Scientist: The target is a TIGR02444 family protein from Alphaproteobacteria, and the binder is a 67-residue minibinder.

Target sequence: MAIFSTAVFPPSQLWDYAVKLYNDAGVSAACLRLQDRRGLDVNMLLFCLWAAASGRGRLSEEELRAGIAAGQRWQAEVVAPLRHVRRFLKGPISPADNRLASELGRGVADGELFAEHMEIQFLNEILNRPATGSFGVEERGGAAADNLTAYLNHVTETIDTEDLSDLLIIWQQAFPEADPRLTGLFAA

Starting binder: SNFDDLFDHLNALAYVKTYKKFRKFYDENGGDKDELLDFLSEIFPKFSDDDIKWFRDFFLDKIEEDD

Computed backbone of the complex, before any changes:
């Protein structure tokens, strides 16, 4: 257990991919900026990249919509309620003992993180098909850029230069030897 | 917009990355709460001391559970 010996999750290819890519400081910062500025789902960004990197190619419309819907439903029905409870427990609680409220709040926070990890498992299961695509770096880089474009078209009307710069940081780390000028998304 | 809560800002991947750094520091430097607070404050300089203390204690509980 690398980091969380008490949080044993089933192995998933998406999780392993996401952890490695997110470990880069530029990638994690760019992901958080896109989340904060545009409300983009970091897990969906990584899912788009992973589909291409793993040789599964371009996401179908059905797969993309399923990922968006599953993530939105899980956030609304599980993660957000847990977050609400955790936030409530951080404030003063009368007549409860504040120490006990803090202990409960940390337990809820642990459940909240577990639930966020489960979203990555859901996405991994959506793309449970054999990898039959090309393993060439330019082909996979192009597919990843197309997947990002398709996701963006579903969730935002416009992206600006700052958004493209952040997406490029993530994409280039995922495909270090691919040429961004060969993609529709990053062609200058 | 300011971050309301450090924990809200971190997704599962950010949490894993941050815990890895915290655990490495803990193993190398010991469990002094003030040093751990300073370490986290350097990583997250935009958050209040109360948020950082809460997060430090959350990570310390995780280390105790793992050990």
């Amino acid at each position: 257990m690398a980091i969380f010996s008490t949080a044993v999750f089933p192995p998933s290819q998406l999780w392993d991919y996401a952890v490695k890519l997110y470990n880069d400081a530029g990638v994690s910062a760019a992901c958080l900026r896109l989340q904060d500025r545009r409300g983009l789902d970091v897990n969906m960004l990584l899912f788009c990249l992973w589909a291409a990197a793993s040789g599964r190619g371009r996401l179908s419309e059905e797969e993309l919509r399923a990922g968006i819907a599953a993530g939105q439903r899980w956030q609304a029905e599980v993660v957000a309620p847990l977050r609400h409870v955790r936030r409530f427990l951080k404030g003063p609680i009368s007549p409860a003992d504040n120490r006990l409220a803090s202990e409960l709040g940390r337990g809820v926070a642990d459940g909240e993180l577990f639930a966020e990890h489960m979203e990555i498992q859901f996405l991994n299961e959506i793309l449970n098909r054999p990898a039959t695509g090309s393993f060439g770096v330019e082909e996979r880089g192009g597919a990843a850029a197309d997947n990002l474009t398709a996701y963006l078209n579903h969730v935002t009307e416009t992206i600006d230069t700052e958004d493209l710069s952040d997406l490029l940081i993530i994409w280039q780390q995922a495909f270090p030897e691919a040429d961004p000028r060969l993609t529709g998304l990053f062609a200058a | 917009s300011n971050f309301d809560d450090l924990f809200d800002h971190l997704n599962a991947l950010a949490y894993v990355k941050t815990y890895k750094k915290f655990r490495k520091f803990y193993d190398e430097n010991g469990g002094d709460k003030d040093e751990l607070l300073d370490f986290l404050s350097e990583i997250f300089p935009k958050f209040s001391d109360d948020d950082i203390k809460w997060f430090r204690d959350f990570f310390l509980d995780k280390i105790e559970e793992d050990d």

What is the site like?

Colleague: It is mostly helical. Target W15, Y22 and L113 offer nonpolar surface, while R83, R86, R87, K90 and R106 form a positively charged stretch. Every structure and binding outcome here is computed rather than measured.

Scientist: Binder V16, in helix 1, rests against target I3, F4 and W15. Does V16S reduce affinity?

Colleague: Yes, predicted affinity decreases, so the start remains the incumbent, our best design so far. The variant has no reliable pose to inspect. Losing nonpolar contact may contribute, but that is only an inference.

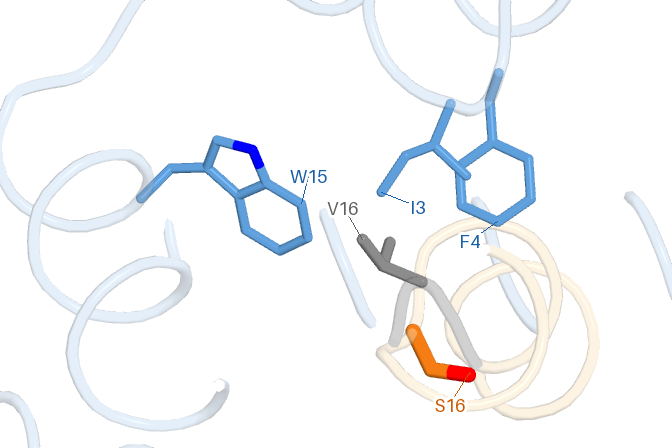
V16S is overlaid on the earlier design's pose, with the old side chain gray, the new one orange and target I3, F4 and W15 blue. Each close-up shows one of several predicted models, with close polar atoms joined by dashes; the text follows the consensus of the predictions, so the two can differ.

Scientist: Binder A12, also in helix 1, touches target W15, E116 and H117, and its backbone hydrogen-bonds to E116. After A12V, is binding more or less avid?

Colleague: More avid, the prediction suggests, and this becomes the incumbent. Valine keeps the backbone bond and meets target W15, L113 and E116, probably filling space that alanine leaves empty. Elsewhere, binder N11 gains a hydrogen bond to target Y22, and binder Y15 and D57 reach target I3 and R106, respectively.

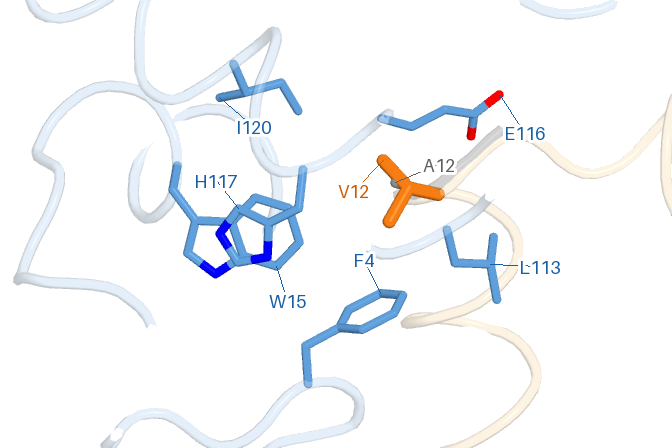
A12V is shown among target W15, L113, E116 and H117.

Scientist: Binder F3, in a loop, only grazes target D36. I'm deciding whether to order the F3D variant. Does it bind better or worse than the incumbent?

Colleague: Better; modelled binding improves, and F3D is carried forward. The aspartate forms a salt bridge with target R87, although binder D57 loses its packing against target R106. A complementary charge seems more useful here than a largely idle ring.

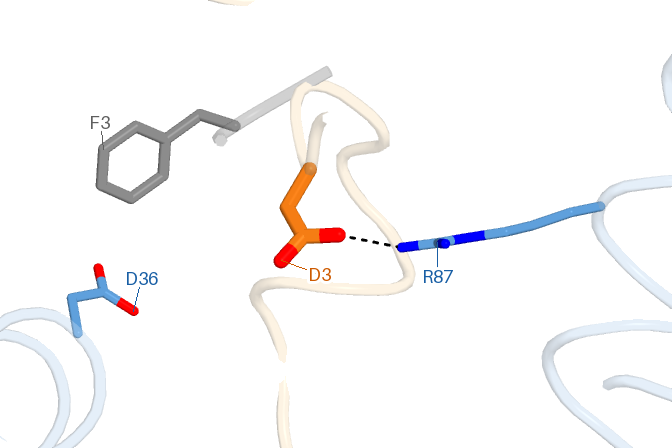
F3D is shown with target D36 and R87.

Scientist: Binder D57, in helix 3, just brushes target R106. Is binding impaired by D57L?

Colleague: No, it's predicted to be preserved. Leucine lies against target R106, whose long side chain offers some nonpolar surface, but the contact brings no clear gain. The edit is not kept.

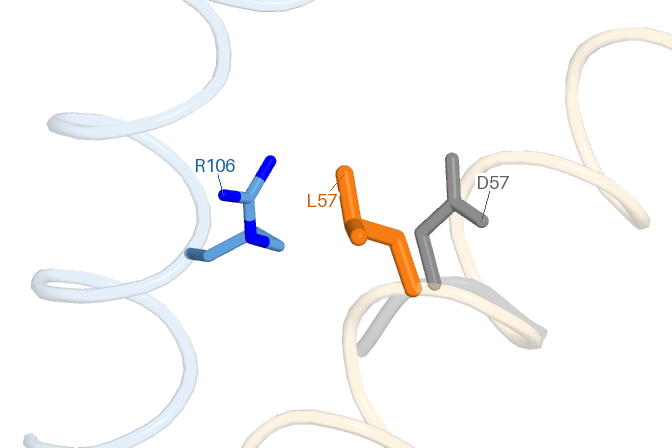
D57L is shown beside target R106.

Scientist: Binder D51, in helix 3, makes marginal contact with target K90 in the incumbent. Does the D51Y variant retain less affinity?

Colleague: Yes, it is predicted to retain far less, so D51 stays. Tyrosine leans on target K90, but the binder shifts and its N11 loses the hydrogen bond to target Y22. The aspartate forms a salt bridge with that lysine in the starting design, so lost charge pairing, added bulk or both may be responsible.

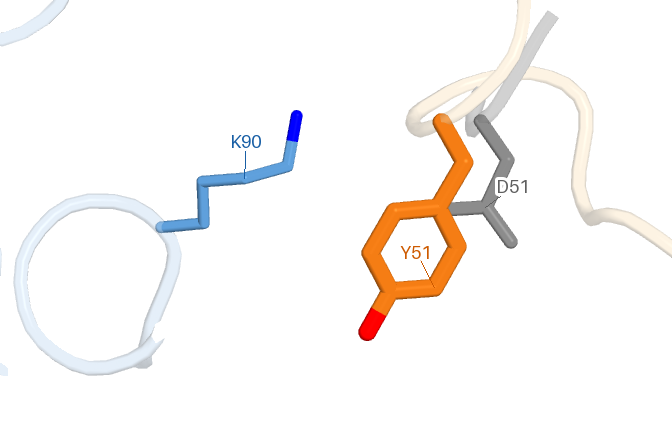
D51Y is shown beside target K90.

Scientist: Binder L13, in helix 1, nestles among target W15, A18, V19, Y22 and I120. Binder W54, in helix 3, lies against target R86, K90, R106 and A109. Do L13Y and W54S together reduce affinity?

Colleague: Yes, computed affinity decreases, and neither is kept. Tyrosine loses target V19 but reaches V42, N43 and L46, hydrogen-bonding to N43. Serine hardly reaches target R106. Some packing appears elsewhere, while binder V12 loses its backbone bond to target E116. Removing tryptophan's broad surface is a plausible cost, but the two effects cannot be separated.

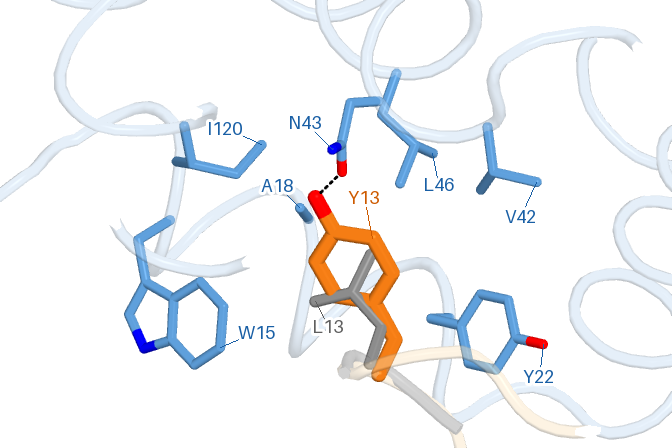
L13Y is shown among target W15, Y22, V42, N43, L46 and I120.

Scientist: Binder loop residue L10 skims target E116, and binder D57 still only brushes target R106. After L10V with D57L, is binding more or less avid?

Colleague: Apparently neither; predicted binding looks unchanged, and the incumbent stays. Valine grazes target L113, and leucine again settles against target R106. The loop edit swaps one faint contact for another, which may be why it adds little here.

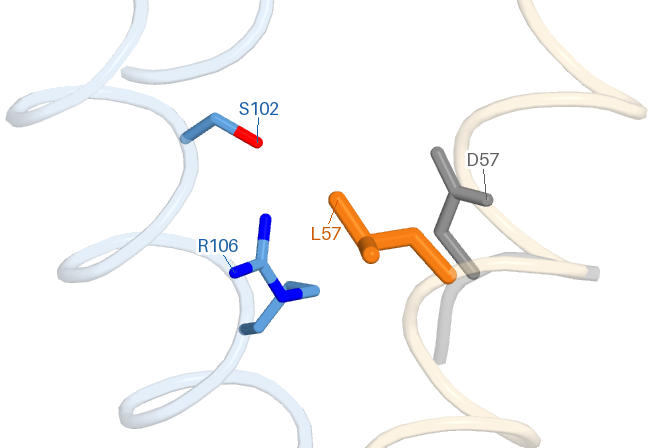
D57L is shown with target S102 and R106.

Scientist: Binder V16 now contacts target I3 and W15. If I order V16I, should I expect better or worse binding than the incumbent's?

Colleague: Neither, it's modelled as about the same, so valine stays. Isoleucine touches target F4 and W15. Both side chains are branched and nonpolar, and the extra carbon seems to redistribute the packing without improving it.

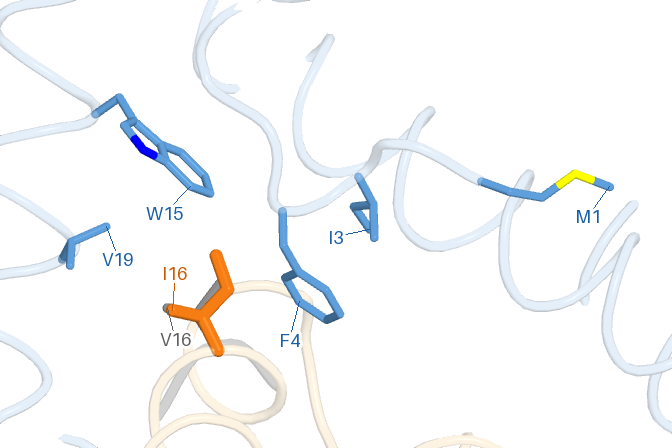
V16I is shown with target I3, F4, W15 and V19.

Scientist: Binder loop residue D8 forms salt bridges with target R83, R86 and R87, though it also sits near the like-charged target E112. Is binding impaired by D8W?

Colleague: Yes, severely impaired in the prediction, and the edit is dropped. No dependable pose emerges, so the new contacts are unknown. A bulky indole is probably a poor fit where a small polar group sits among arginines.

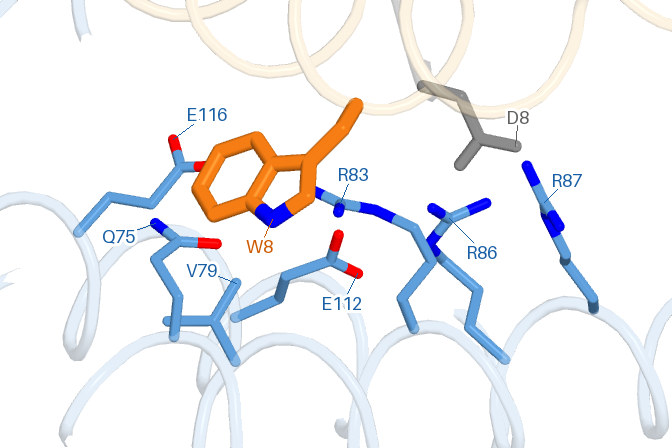
D8W is overlaid on the earlier design's pose near target R83, R86, R87 and E112.

Scientist: Binder V12 contacts target W15, L113, E116 and H117, while binder K17, in the same helix, hydrogen-bonds to target S28. Does the variant with V12W and K17R retain less affinity?

Colleague: Yes, it is computed to retain less, and both edits are set aside. Tryptophan touches only target W15 and E116. Arginine hydrogen-bonds to the backbone of target N23 and rests on A25. Binder L13 and V16 both lose target W15, and L13 also loses target I120. The tryptophan may be wedging its neighbours away, though neither edit is tested alone.

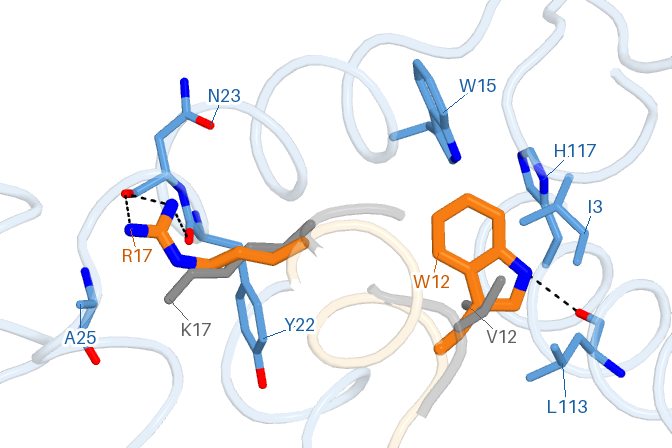
V12W and K17R are shown with target W15, N23, A25, L113 and H117.

Scientist: Binder D3 has its salt bridge to target R87. Does D3L reduce affinity?

Colleague: Yes, affinity is expected to decrease, so D3 stays. Leucine finds no lasting contact with the target, although binder K17 picks up target N23. With both phenylalanine and leucine ranking below aspartate, the charge pair is the likely advantage.

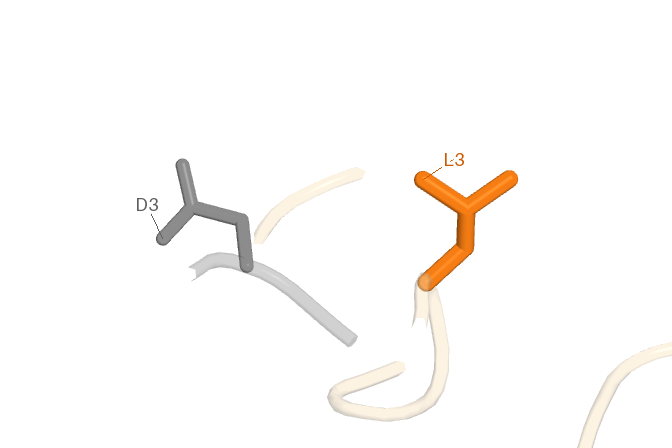
D3L is shown with the old binder overlaid on the new pose and no target residue near enough to draw.

Scientist: Binder S1, at the chain's tip, makes glancing contact with target R87. After S1T, is binding more or less avid?

Colleague: Apparently neither; computed binding looks unchanged, and serine stays. Threonine has no persistent target contact, suggesting that this loop position contributes little.

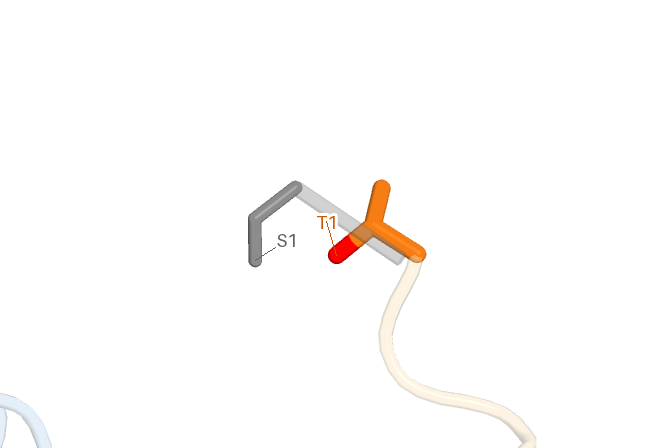
S1T is shown with the old binder overlaid on the new pose and no target residue within drawing range.

Scientist: Back at binder D8, with its bridges to target R83, R86 and R87, I'm considering ordering D8N. Does it bind better or worse than the incumbent?

Colleague: Neither, the prediction is about the same, and D8 is retained. Asparagine hydrogen-bonds to target R83 and R86. Binder helix 1 gains contacts with target F9 and Y22, while binder W54 loses target R106. Hydrogen bonds and relief of repulsion from target E112 may offset the lost salt bridges. Given the tryptophan result, size and polarity seem to matter more here than charge.

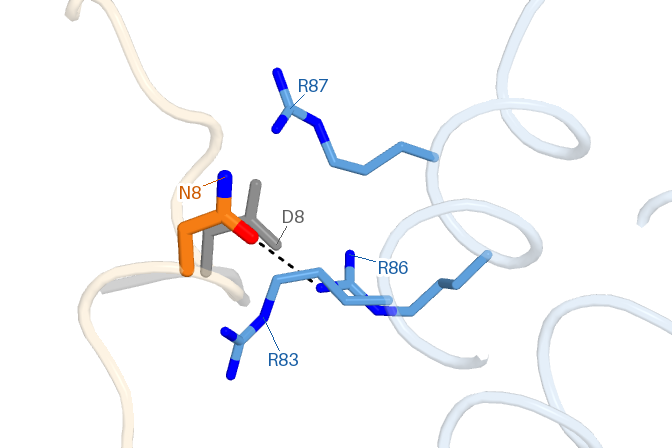
D8N is shown with target R83, R86 and R87.

Scientist: Binder F59, in helix 3, has no consistent contact with the target. Is binding impaired by F59L?

Colleague: Not at all; it's predicted to be enhanced, and this variant becomes the incumbent. Leucine has no consistent target contact either, so the contacts don't explain the gain. An effect on the binder's own packing is possible.

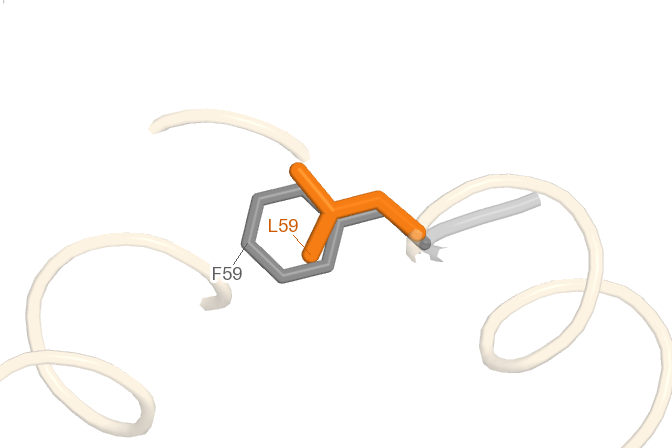
F59L is shown with no target residue close enough to draw.

Scientist: Binder V16 currently touches target F4 and W15. Binder F58, in helix 3, lies against target R106, A109, D110 and L113. Does the variant with V16D and F58Y retain less affinity?

Colleague: No, it retains about the same predicted affinity, and neither edit is adopted. Aspartate keeps target W15, while tyrosine keeps the ring's contacts and adds a hydrogen bond to target D110. Binder A14 gains target Y22, but binder V12 and W54 lose target L113 and R106, respectively. The new bond might offset a cost at position 16, or that position may tolerate aspartate better than serine; the pair cannot tell us which.

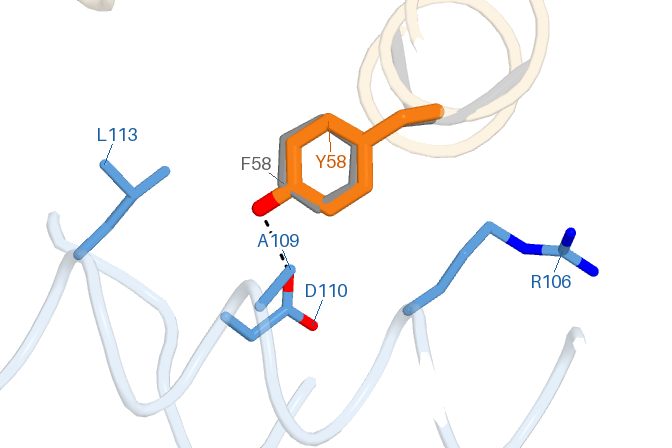
F58Y is shown among target R106, A109, D110 and L113.

Scientist: Binder D61, in helix 3, lies against target R106 and forms a salt bridge with it. Does D61P reduce affinity?

Colleague: Yes, modelled affinity decreases sharply, so D61 stays. The variant cannot be placed with confidence. Proline removes the charge and lacks the backbone amide hydrogen that a helix uses, so it may disrupt both the bridge and the helix.

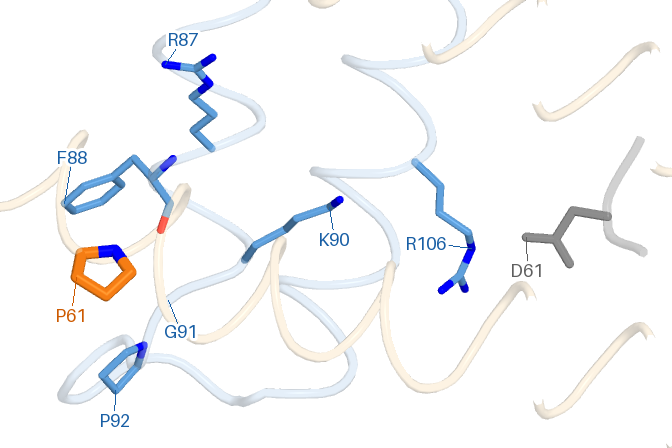
D61P is overlaid on the earlier design's pose with target R87, K90 and R106.

Scientist: Binder L10 and D57 still only graze target E116 and R106, respectively. With F59L now in place, does L10V plus D57L make binding more or less avid?

Colleague: More avid, according to the prediction, and both edits are kept. Valine lightly touches target L113 and E116, leucine rests on target R106, and binder H9 loses a hydrogen bond to target D36. The same pair is neutral without F59L, so the background may matter, perhaps through helix 3. The similar contacts don't explain the difference, and neither edit can take the credit alone.

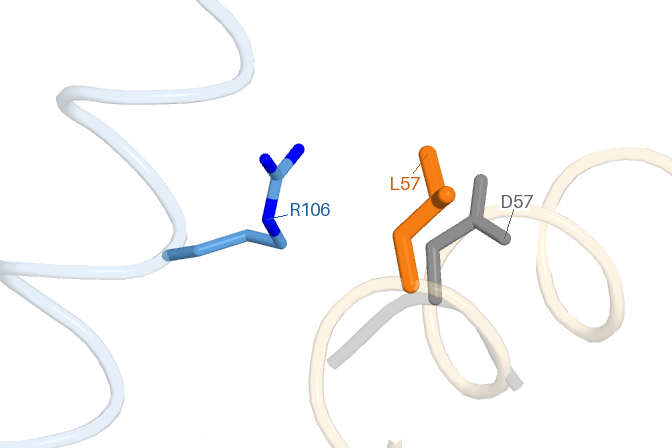
D57L is shown next to target R106.

Scientist: Which design ranks best overall?

Colleague: The one carrying F3D, L10V, A12V, D57L and F59L. Its predicted binding is far better than the start's, and its interface is modelled with confidence.

Final binder: SNDDDLFDHVNVLAYVKTYKKFRKFYDENGGDKDELLDFLSEIFPKFSDDDIKWFRLFLLDKIEEDD

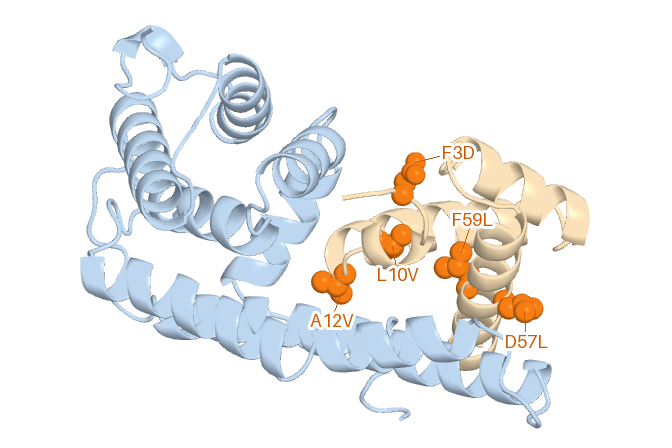
The whole final complex is shown with the target pale blue, the binder pale orange and side chains that differ from the start as orange spheres.

Scientist: So what does this target want from a binder?

Colleague: The predictions favor acidic side chains facing its basic stretch. Binder D5, D8, D51 and D61 form salt bridges there, though asparagine serves about as well at 8. Aspartate is also preferred at binder position 3, although its bridge is not among the final design's contacts. Binder K62 supplies the opposite charge for target D110.

They also favor modest nonpolar side chains at binder positions 12, 13 and 16 around target W15, with binder N11 and K17 hydrogen-bonding nearby. The binder's aromatic F7, Y15, W54 and F58 cover the surface around target A109 and L113. Leucine is favored at binder 59 and, alongside it, the V10 and L57 pair.

Above all, the predictions argue against tryptophan at binder position 8, tyrosine at 51 and proline at 61. They also disfavor serine at 16, phenylalanine or leucine at 3, and the pairings of L13Y with W54S and V12W with K17R.